Substitutions in an antibody Fv modelled against an archaeal Nmd3 N-terminal domain-containing protein

Target, the Nmd3 N-terminal domain-containing protein of a Candidatus Woesearchaeota archaeon (residues unprefixed): MDKNPKYFEGVLQLRSPSLEIIDFVAAEIEKKEIVWISKTVKQKNGIDIYISSNKFLKQLAKKLKSKFSGELVETRSLFSKNRQTSKPVYRGCVLFRNYNLKKGQIIKHRGDSIKIISLGRDILGRSMKNNKKVHIRFGELRG

Starting Fv (heavy chain H: and light chain L:, each numbered sequentially): VH: QVQLQQSGPELVKPGASVKISCKASGYTFKKYHISWVKQRPGEGPEWIGRINTKNGKISSTGKFKDKATLTADKSSNTAYIHLSSLTSEDSAVYFCAREEKYNSSLYWGQGTTLTVSS VL: DIQMTQSPASLSASVGEAVTITCRLSENWVDYFAWYQQKQGKSPQLLVYRGSNLEEGVPSRFSGSGSGTQFSLKINSLQPEDFGTYYCQHYFFFLFTFGGGTKLEIK

Computed backbone of the complex, before any changes:
């Protein structure tokens, strides 16, 4: 197969990934005969993986969200213009941020200590101040 | 017991091709990738590439793209490396290795010495 | 591209001494790192995986340490059977990289 090795259609941005997440991403790419990594770019707390197929990237995003607890953000970014058509060329971008949280862990959120009950698409916790359930989106942990 | 049994030494002339076999036993062949590694005398190992034994997908360095072709036969639990257009630079010991899950280390076969001599 | 440098290239030591072999990476945040011992004419044998985990059957005088960009193999109280060549290995997204080796010789 002599495809352009530098060709890509999307970028997967992993932030603070565990070894489990890295192994999962690698395994999913390995399952697809026609999907390849065009390059990787190292970041301070993560890695950007340039992937040949945007369709695969979207499928991978769904699997990451389903299998791992973390922040998933899907965007589209302007990459370049097509030289022949002068139309914008957009690339998919999926960010997955791992917070390395566990059930039973105590975290601070808006001044409260919250004990984590479950981890899914969102964090379900219990305030240690008033014993009420608290739902926290992963994106809220950055602020 | 996991074993990787490689075919015997090869002595070949420049320009020829050779196919080295690696027969696996003691584990489920399709569950593990097989890597191939080149080691010239007095040098460190050099990774050639891997084959996914379940679906045949190959990953290799650009250096070996036109030199080495990796295959696997699930019915015989055997992986192969085919080396073409041989030169003296291809003289080395070639190892197959099973890639260990979860720790990304290698379990090595005994090696196959290839000598390319005019 | 990850650059990996193993040092020293050769090392002379006496039985009973302690030695340390080091590998440095230009960048890294994944601890898929292994150490191998290779005797002349033999295949490499795994000593340490994932930076610090000792392979079954490897004597406790071997230990691995490190994280990030630097990993070390220490051999306490060298034995005659420990002389040979040592290689580090890193794995990152489908790529195995080996160090250049450290030849450990008897003084």
């Amino acid at each position: 197969m002599d495809k352009n090795p530098k060709y890509f259609e999307g970028v997967l941005q992993l932030r603070s990934p565990s070894l489990e997440i890295i192994d999962f991403v690698a395994a999913e790419i390995e399952k697809k005969e026609i999907v390849w990594i065009s390059k990787t770019v190292k970041q301070k707390n993560g890695i950007d993986i340039y992937i040949s197929s945007n369709k695969f990237l979207k499928q991978l995003a769904k699997k990451l969200k389903s299998k791992f607890s973390g922040e998933l953000v899907e965007t589209r970014s302007l990459f370049s213009k097509n030289r022949q058509t002068s139309k914008p060329v957009y690339r998919g971008c999926v960010l997955f941020r791992n917070y390395n949280l566990k059930k039973g862990q105590i975290i601070k959120h808006r001044g409260d200590s919250i004990k984590i009950i479950s981890l899914g698409r969102d964090i379900l916790g219990r305030s240690m101040k008033n014993n009420k359930k608290v739902h926290i989106r992963f994106g809220e942990l950055r602020g | 017991q996991v074993q990787l049994q490689q075919s015997g030494p090869e002595l070949v002339k420049p320009g020829a091709s050779v196919k080295i076999s690696c027969k696996a036993s003691g584990y489920t062949f399709k569950k593990y990738h097989i890597s191939w590694v080149k080691q010239r005398p007095g040098e460190g190992p050099e990774w050639i590439g891997r084959i996914n034994t379940k679906n045949g997908k190959i990953s290799s360095t650009g250096k070996f793209k036109d030199k080495a072709t990796l295959t696997a036969d699930k019915s015989s639990n055997t992986a192969y490396i085919h080396l073409s257009s041989l030169t003296s630079e291809d003289s080395a010991v070639y190892f197959c290795a099973r890639e260990e899950k979860y720790n990304s280390s290698l379990y090595w076969g005994q090696g196959t010495t290839l000598t390319v001599s005019s | 591209d990850i650059q990996m440098t193993q040092s020293p290239a050769s090392l002379s030591a006496s039985v009973g001494e302690a030695v340390t072999i080091t590998c440095r990476l230009s960048e890294n945040w994944v601890d898929y790192f292994a150490w191998y011992q290779q005797k002349q004419g033999k295949s490499p044998q795994l000593l340490v995986y994932r930076g610090s985990n000792l392979e079954e059957g490897v004597p406790s005088r071997f230990s691995g340490s490190g994280s990030g960009t630097q990993f070390s193999l220490k051999i306490n109280s060298l034995q005659p059977e420990d002389f040979g060549t040592y290689y580090c290995q890193h794995y990152f997204f489908f790529l195995f990289t080996f160090g250049g080796g450290t030849k450990l010789e008897i003084k």

Nothing was tested at the bench; all structures and effects on binding are a model's predictions.

Design 1. With H:K57→F/L:F93→K, the Fv was expected to be a much weaker binder than the starting sequence, which served as the first reference. H:K57, in CDR-H2, had hydrogen-bonded to the backbone of I29, K32 and V35, where a target helix runs into a loop. L:F93, in CDR-L3, had rested in a hydrophobic patch formed by I22, V25, A26, I37, I47 and I49. The variant could not be placed reliably on the target. Losing a hydrogen-bond donor and putting a charge among nonpolar residues were both plausible causes.

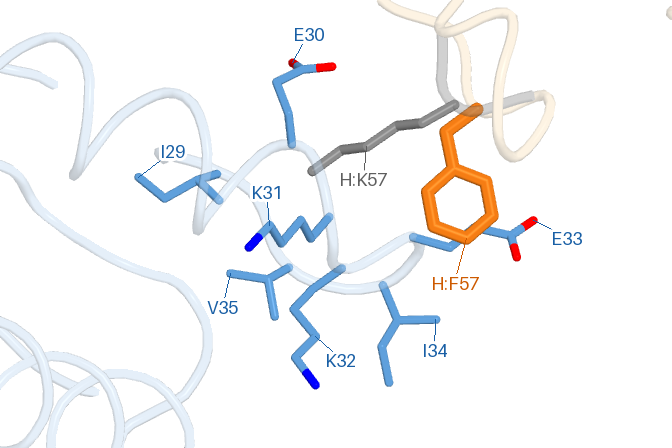
H:K57→F laid onto the reference pose near I29, K32 and V35, with the old side chain gray, the new one orange and target residues blue. Only one of the repeated predictions is pictured each time, with dashes for its possible hydrogen bonds; the discussion ignores those that don't recur across predictions.

Design 2. A weaker binder was expected from H:Y102→S/L:R50→Y. In the reference, H:Y102 of CDR-H3 had no persistent target contact, and L:R50 of CDR-L2 only grazed L19. The variant's binding mode was uncertain, and these sparse contacts did not explain the decline.

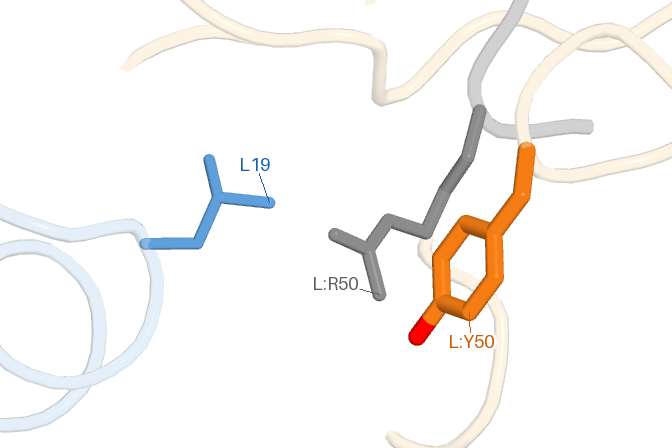
L:R50→Y beside target L19.

Design 3. H:K57→Y alone was expected to give a much weaker binder. No dependable pose emerged, and this time the CDR-H2 lysine was the only residue changed. Tyrosine can donate a hydrogen bond, but its rigid, neutral side chain probably could not replace a flexible amine reaching the backbone carbonyls of I29, K32 and V35.

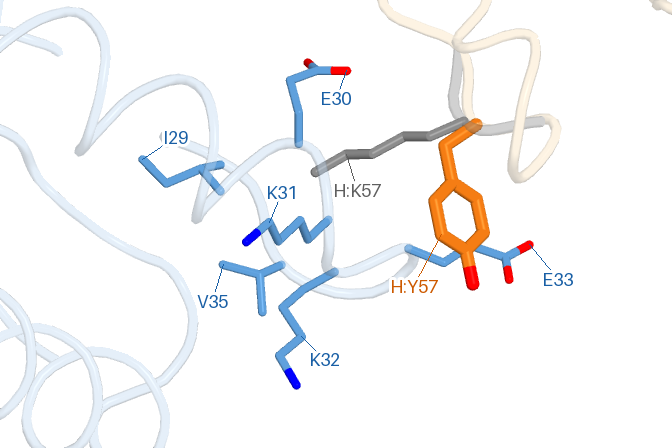
H:K57→Y laid onto the reference pose near I29, K32 and V35.

Design 4. The pair L:D31→G/L:F93→L was expected to make a stronger binder, and it became the reference. Position L:31, in CDR-L1, only brushed L19 before and after. L:L93 covered less of the hydrophobic patch than phenylalanine had, retaining A26, I37 and I49, while neighbouring L:F92 picked up I22. The smaller side chain may have let CDR-L3 settle better, although removing the aspartate could also have contributed.

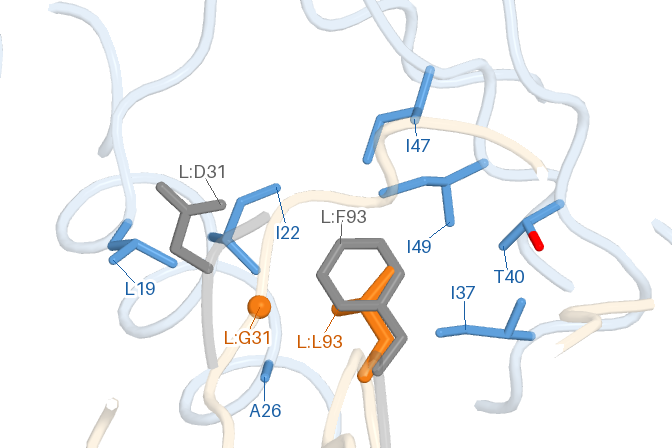
L:F93→L and L:D31→G with target L19, I22, A26, I37 and I49.

Design 5. L:N28→A/L:L93→P produced what was expected to be a much weaker binder. L:N28, in CDR-L1, had made only marginal contact with K42, whereas L:L93 had lain against A26, I37 and I49. The model found no convincing arrangement for the complex. Proline was the likelier cause, since it both shortens the hydrophobic reach and constrains the loop backbone.

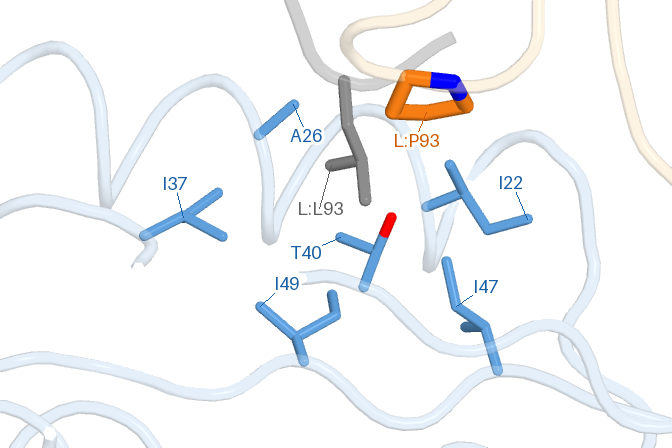
L:L93→P near target I22, A26, I37 and I49.

Design 6. After H:K57→E, the Fv was expected to be a much weaker binder. The lysine had bonded to the backbone of I29, K32 and V35 and leaned on E33; with glutamate, the pose was unresolved. A carboxylate cannot donate hydrogen bonds to carbonyls and would probably be repelled by nearby E30 and E33. Together with the aromatic replacements, this suggested a need for a positively charged donor.

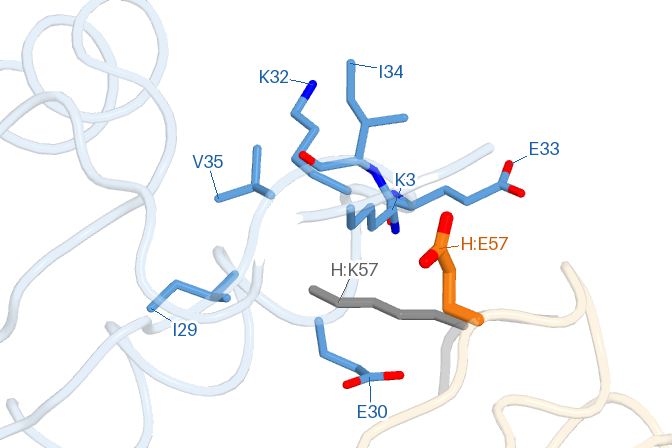
H:K57→E laid onto the reference pose near I29, E30, K32, E33 and V35.

Design 7. H:Y102→T/L:V30→L was expected to yield a stronger binder, and both substitutions were carried into the new reference. Neither residue at H:102 held a steady target contact. In CDR-L1, L:V30 had touched L19 and I22, and the longer leucine instead met P17 and I22. Better filling of this nonpolar edge was a reasonable explanation, though an indirect effect of CDR-H3 could not be excluded.

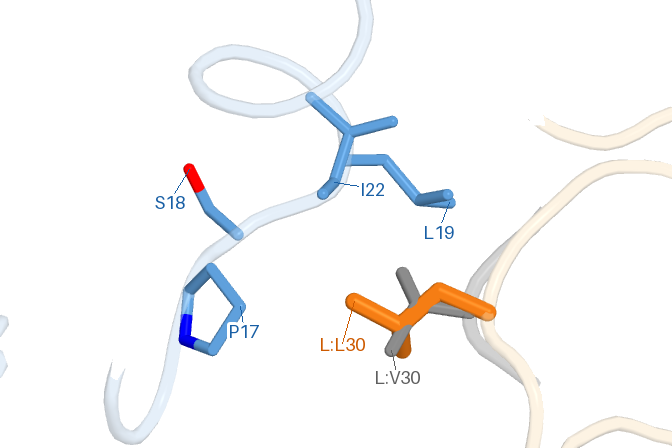
L:V30→L with target P17, L19 and I22.

Design 8. The Fv carrying L:G31→F/L:L93→I was expected to be a weaker binder. L:F31 found no stable contact where glycine had grazed L19. L:I93 kept I22 and I49 but gave up A26 and I37, perhaps because branching close to the backbone suited the patch less well. L:W29 moved from T40 to I47, and new hydrogen bonds from H:N52 and H:N55 to the E30 backbone evidently did not compensate.

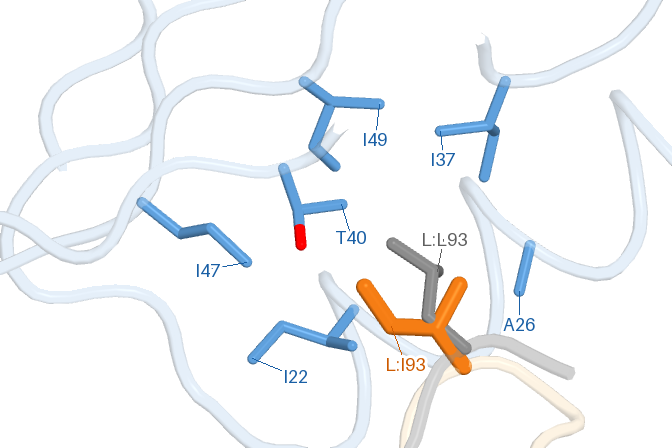
L:L93→I near target I22, A26, I37 and I49.

Design 9. A single substitution, L:W29→N, gave an Fv expected to be a weaker binder. The CDR-L1 tryptophan had lain across T40 and K42 on a target strand, but asparagine made no lasting contact. L:E27 also lost K42, and L:L93 lost A26 and I37, although L:R50 gained a salt bridge to D23. The broad ring therefore seemed to help seat the surrounding light-chain loops.

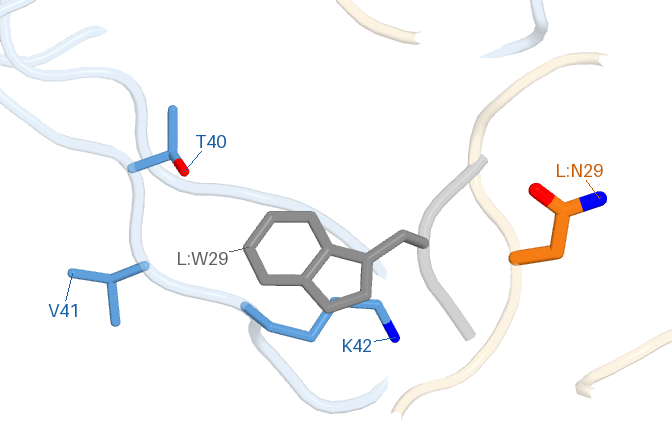
L:W29→N beside target T40, V41 and K42.

Design 10. For L:N28→D/L:L93→D, the expectation was a much weaker binder. L:D93 left I22, A26, I37 and I49 and touched only T40, consistent with the cost of burying a carboxylate in a nonpolar patch. L:E27 lost K42 and L:W29 lost T40. A backbone hydrogen bond from L:D28 to K42 and a salt bridge between L:R50 and D23 appeared, but did not offset these losses.

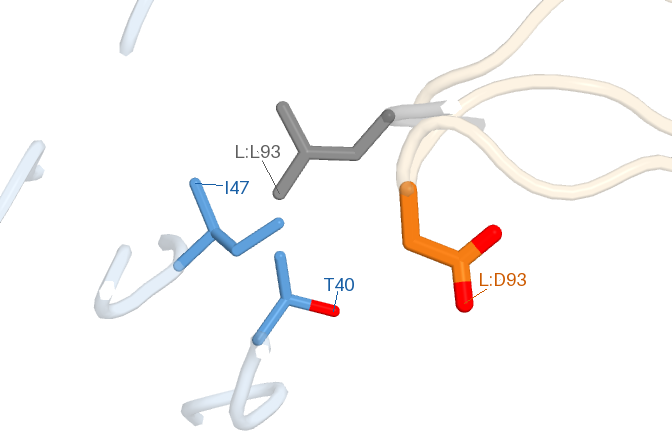
L:L93→D near target T40 and I47, with the reference binder laid onto the new pose.

Design 11. H:H33→S was expected to give a stronger binder and was adopted as the reference. The CDR-H1 histidine had both pressed against E30 and hydrogen-bonded to it. Serine kept the hydrogen bond with less bulk, and H:R50 formed a salt bridge to the same glutamate, a pairing also seen in the starting Fv. The smaller residue probably made room for the arginine, outweighing the loss of contact between L:L30 and P17.

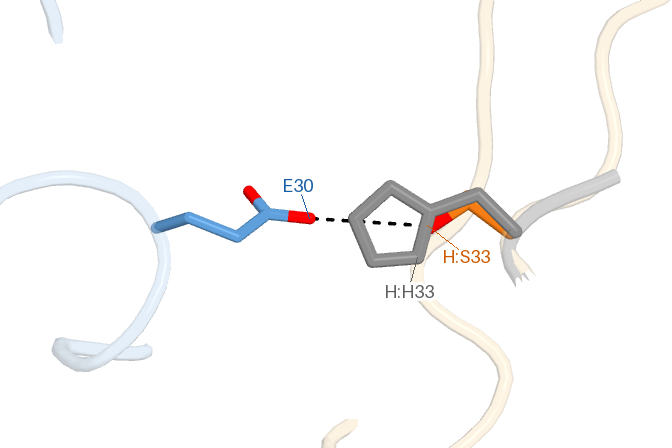
H:H33→S beside target E30.

Design 12. With H:N52→Y/H:T53→P in CDR-H2, the Fv was expected to be a binder of about the same strength, and the reference was retained. H:Y52 still lay against E30 but lacked the asparagine's hydrogen bond, while H:53 had no steady target contact as either residue. L:W29 also lost T40. The H:N52 hydrogen bond thus appeared dispensable, at least in this combination.

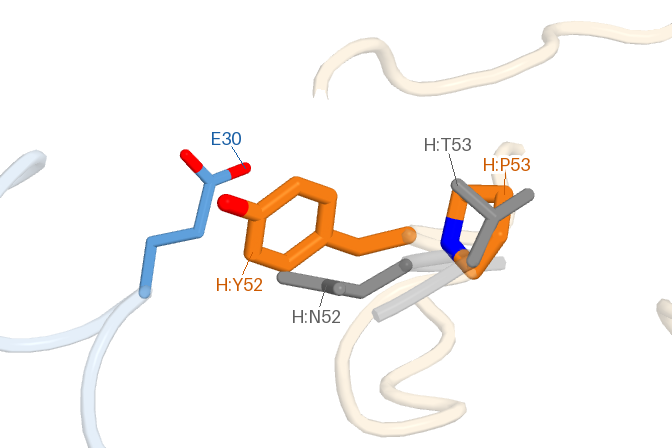
H:N52→Y and H:T53→P near target E30.

Design 13. H:N55→K/L:L93→F was expected to result in a weaker binder. In CDR-H2, H:K55 kept the asparagine's contact with E33 and added a hydrogen bond to the K31 backbone. The restored L:F93 added V25 to leucine's partners, and L:L30 regained P17. However, E30 lost both its hydrogen bond from H:S33 and its salt bridge with H:R50, and H:K57 no longer leaned on E33. Disruption around E30 probably outweighed the gains, but could not be assigned to either substitution.

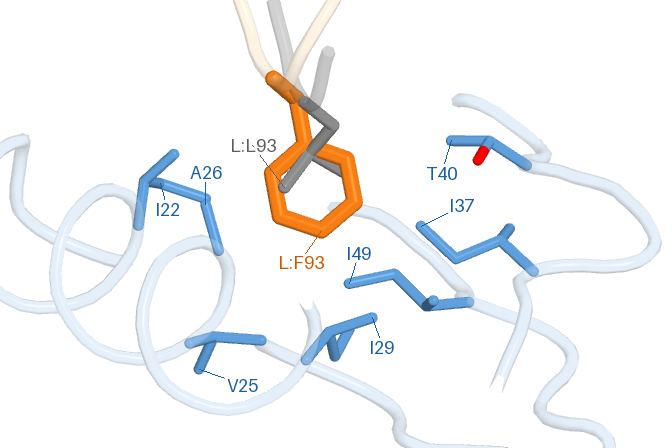
L:L93→F with target I22, V25, A26, I37 and I49.

Design 14. A weaker binder was the expected outcome of H:S104→T/L:W29→A. Position H:104, in CDR-H3, had no consistent target contact before or after. Alanine gave up the tryptophan's hold on T40 and K42, and K42 instead formed a salt bridge with L:E27, a backbone hydrogen bond with L:N28 and a contact with L:L30. Meanwhile, L:L30 and L:F92 both left I22, and H:N55 left E33. The light chain seemed to have shifted toward K42 at the expense of hydrophobic packing.

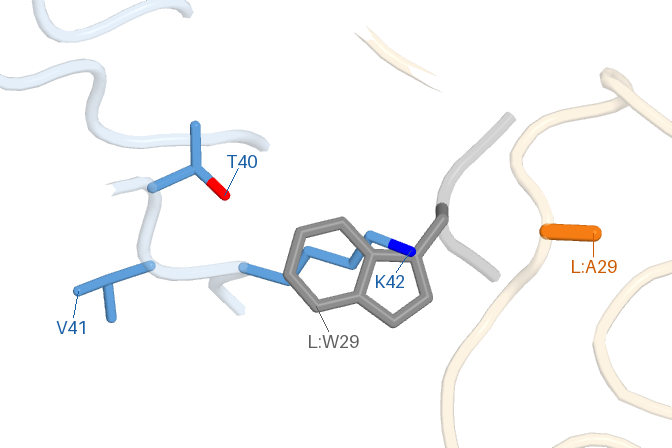
L:W29→A beside target T40, V41 and K42.

Design 15. The CDR-L1 pair L:L30→H/L:Y32→F was expected to make a weaker binder. L:H30 kept leucine's contact with I22, reached P17 and I47, and hydrogen-bonded to the P17 backbone. L:F32 still rested on L19 and D23 but, lacking a hydroxyl, lost the hydrogen bond to D23. L:R50 paired with D23, and L:W29 lost T40. Either the missing hydroxyl or a polar ring among nonpolar residues may have been responsible.

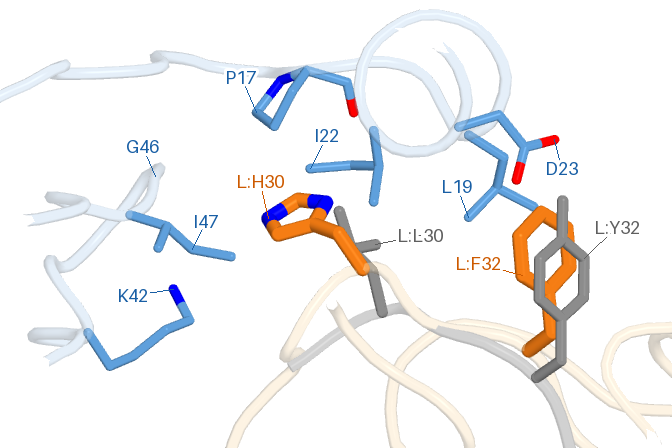
L:L30→H and L:Y32→F with target P17, L19, I22, D23 and I47.

Design 16. When H:I34→M/L:W29→A was introduced, a weaker binder was expected. Neither residue at H:34, in CDR-H1, engaged the target steadily. As in design 14, the tryptophan's contacts vanished and L:E27, L:N28 and L:L30 gathered at K42. Here L:F92 and L:L93 lost I22, and H:N55 again lost E33. A similar shift with a different accompanying substitution pointed to the missing tryptophan as the cause.

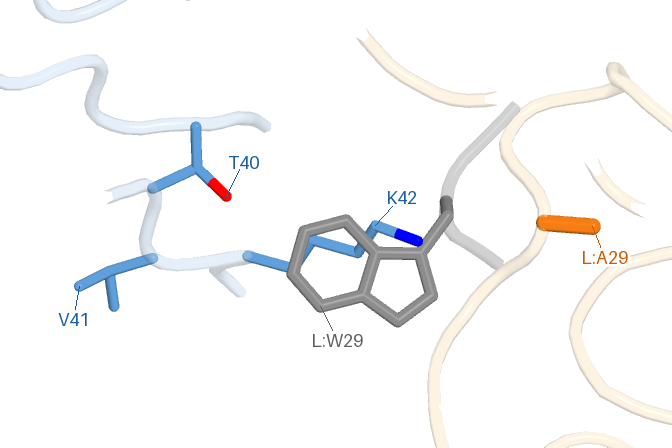
L:W29→A near target T40, V41 and K42.

Design 11 was the best overall. It carried H:H33→S/H:Y102→T/L:V30→L/L:D31→G/L:F93→L, had a confidently modelled interface, and was expected to be a much stronger binder than the starting Fv.

Final Fv: VH: QVQLQQSGPELVKPGASVKISCKASGYTFKKYSISWVKQRPGEGPEWIGRINTKNGKISSTGKFKDKATLTADKSSNTAYIHLSSLTSEDSAVYFCAREEKTNSSLYWGQGTTLTVSS VL: DIQMTQSPASLSASVGEAVTITCRLSENWLGYFAWYQQKQGKSPQLLVYRGSNLEEGVPSRFSGSGSGTQFSLKINSLQPEDFGTYYCQHYFLFLFTFGGGTKLEIK

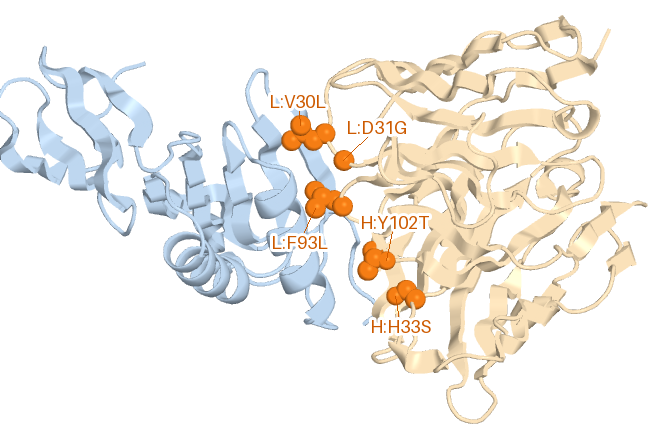
The whole final complex, with the target pale blue, the binder pale orange and side chains that differ from the start shown as orange spheres.

The predictions favored a polar heavy-chain grip on the end of the target helix. Lysine at H:57 bonded to the backbone of I29, K32 and V35, and neither aromatic nor acidic replacements were tolerated. E30 was best served by a small hydrogen-bond donor at H:33 alongside the positive charge of H:R50, whereas H:52 appeared more permissive.

On the light chain, the predictions favored hydrophobic cover of I22, A26, I37, I47 and I49, with leucine at L:93 flanked by L:F92 and L:F94, which were never varied. Designs with a charge or proline at L:93 fared worst, and those with isoleucine or phenylalanine trailed leucine, though each carried a second substitution. Tryptophan was preferred at L:29, over T40 and K42, and small residues there were to be avoided. Evidence for leucine at L:30 against I22 and for the L:Y32 hydroxyl at D23 came only from paired substitutions. New polar contacts to K42 or D23 did not improve predicted binding when packing elsewhere was lost.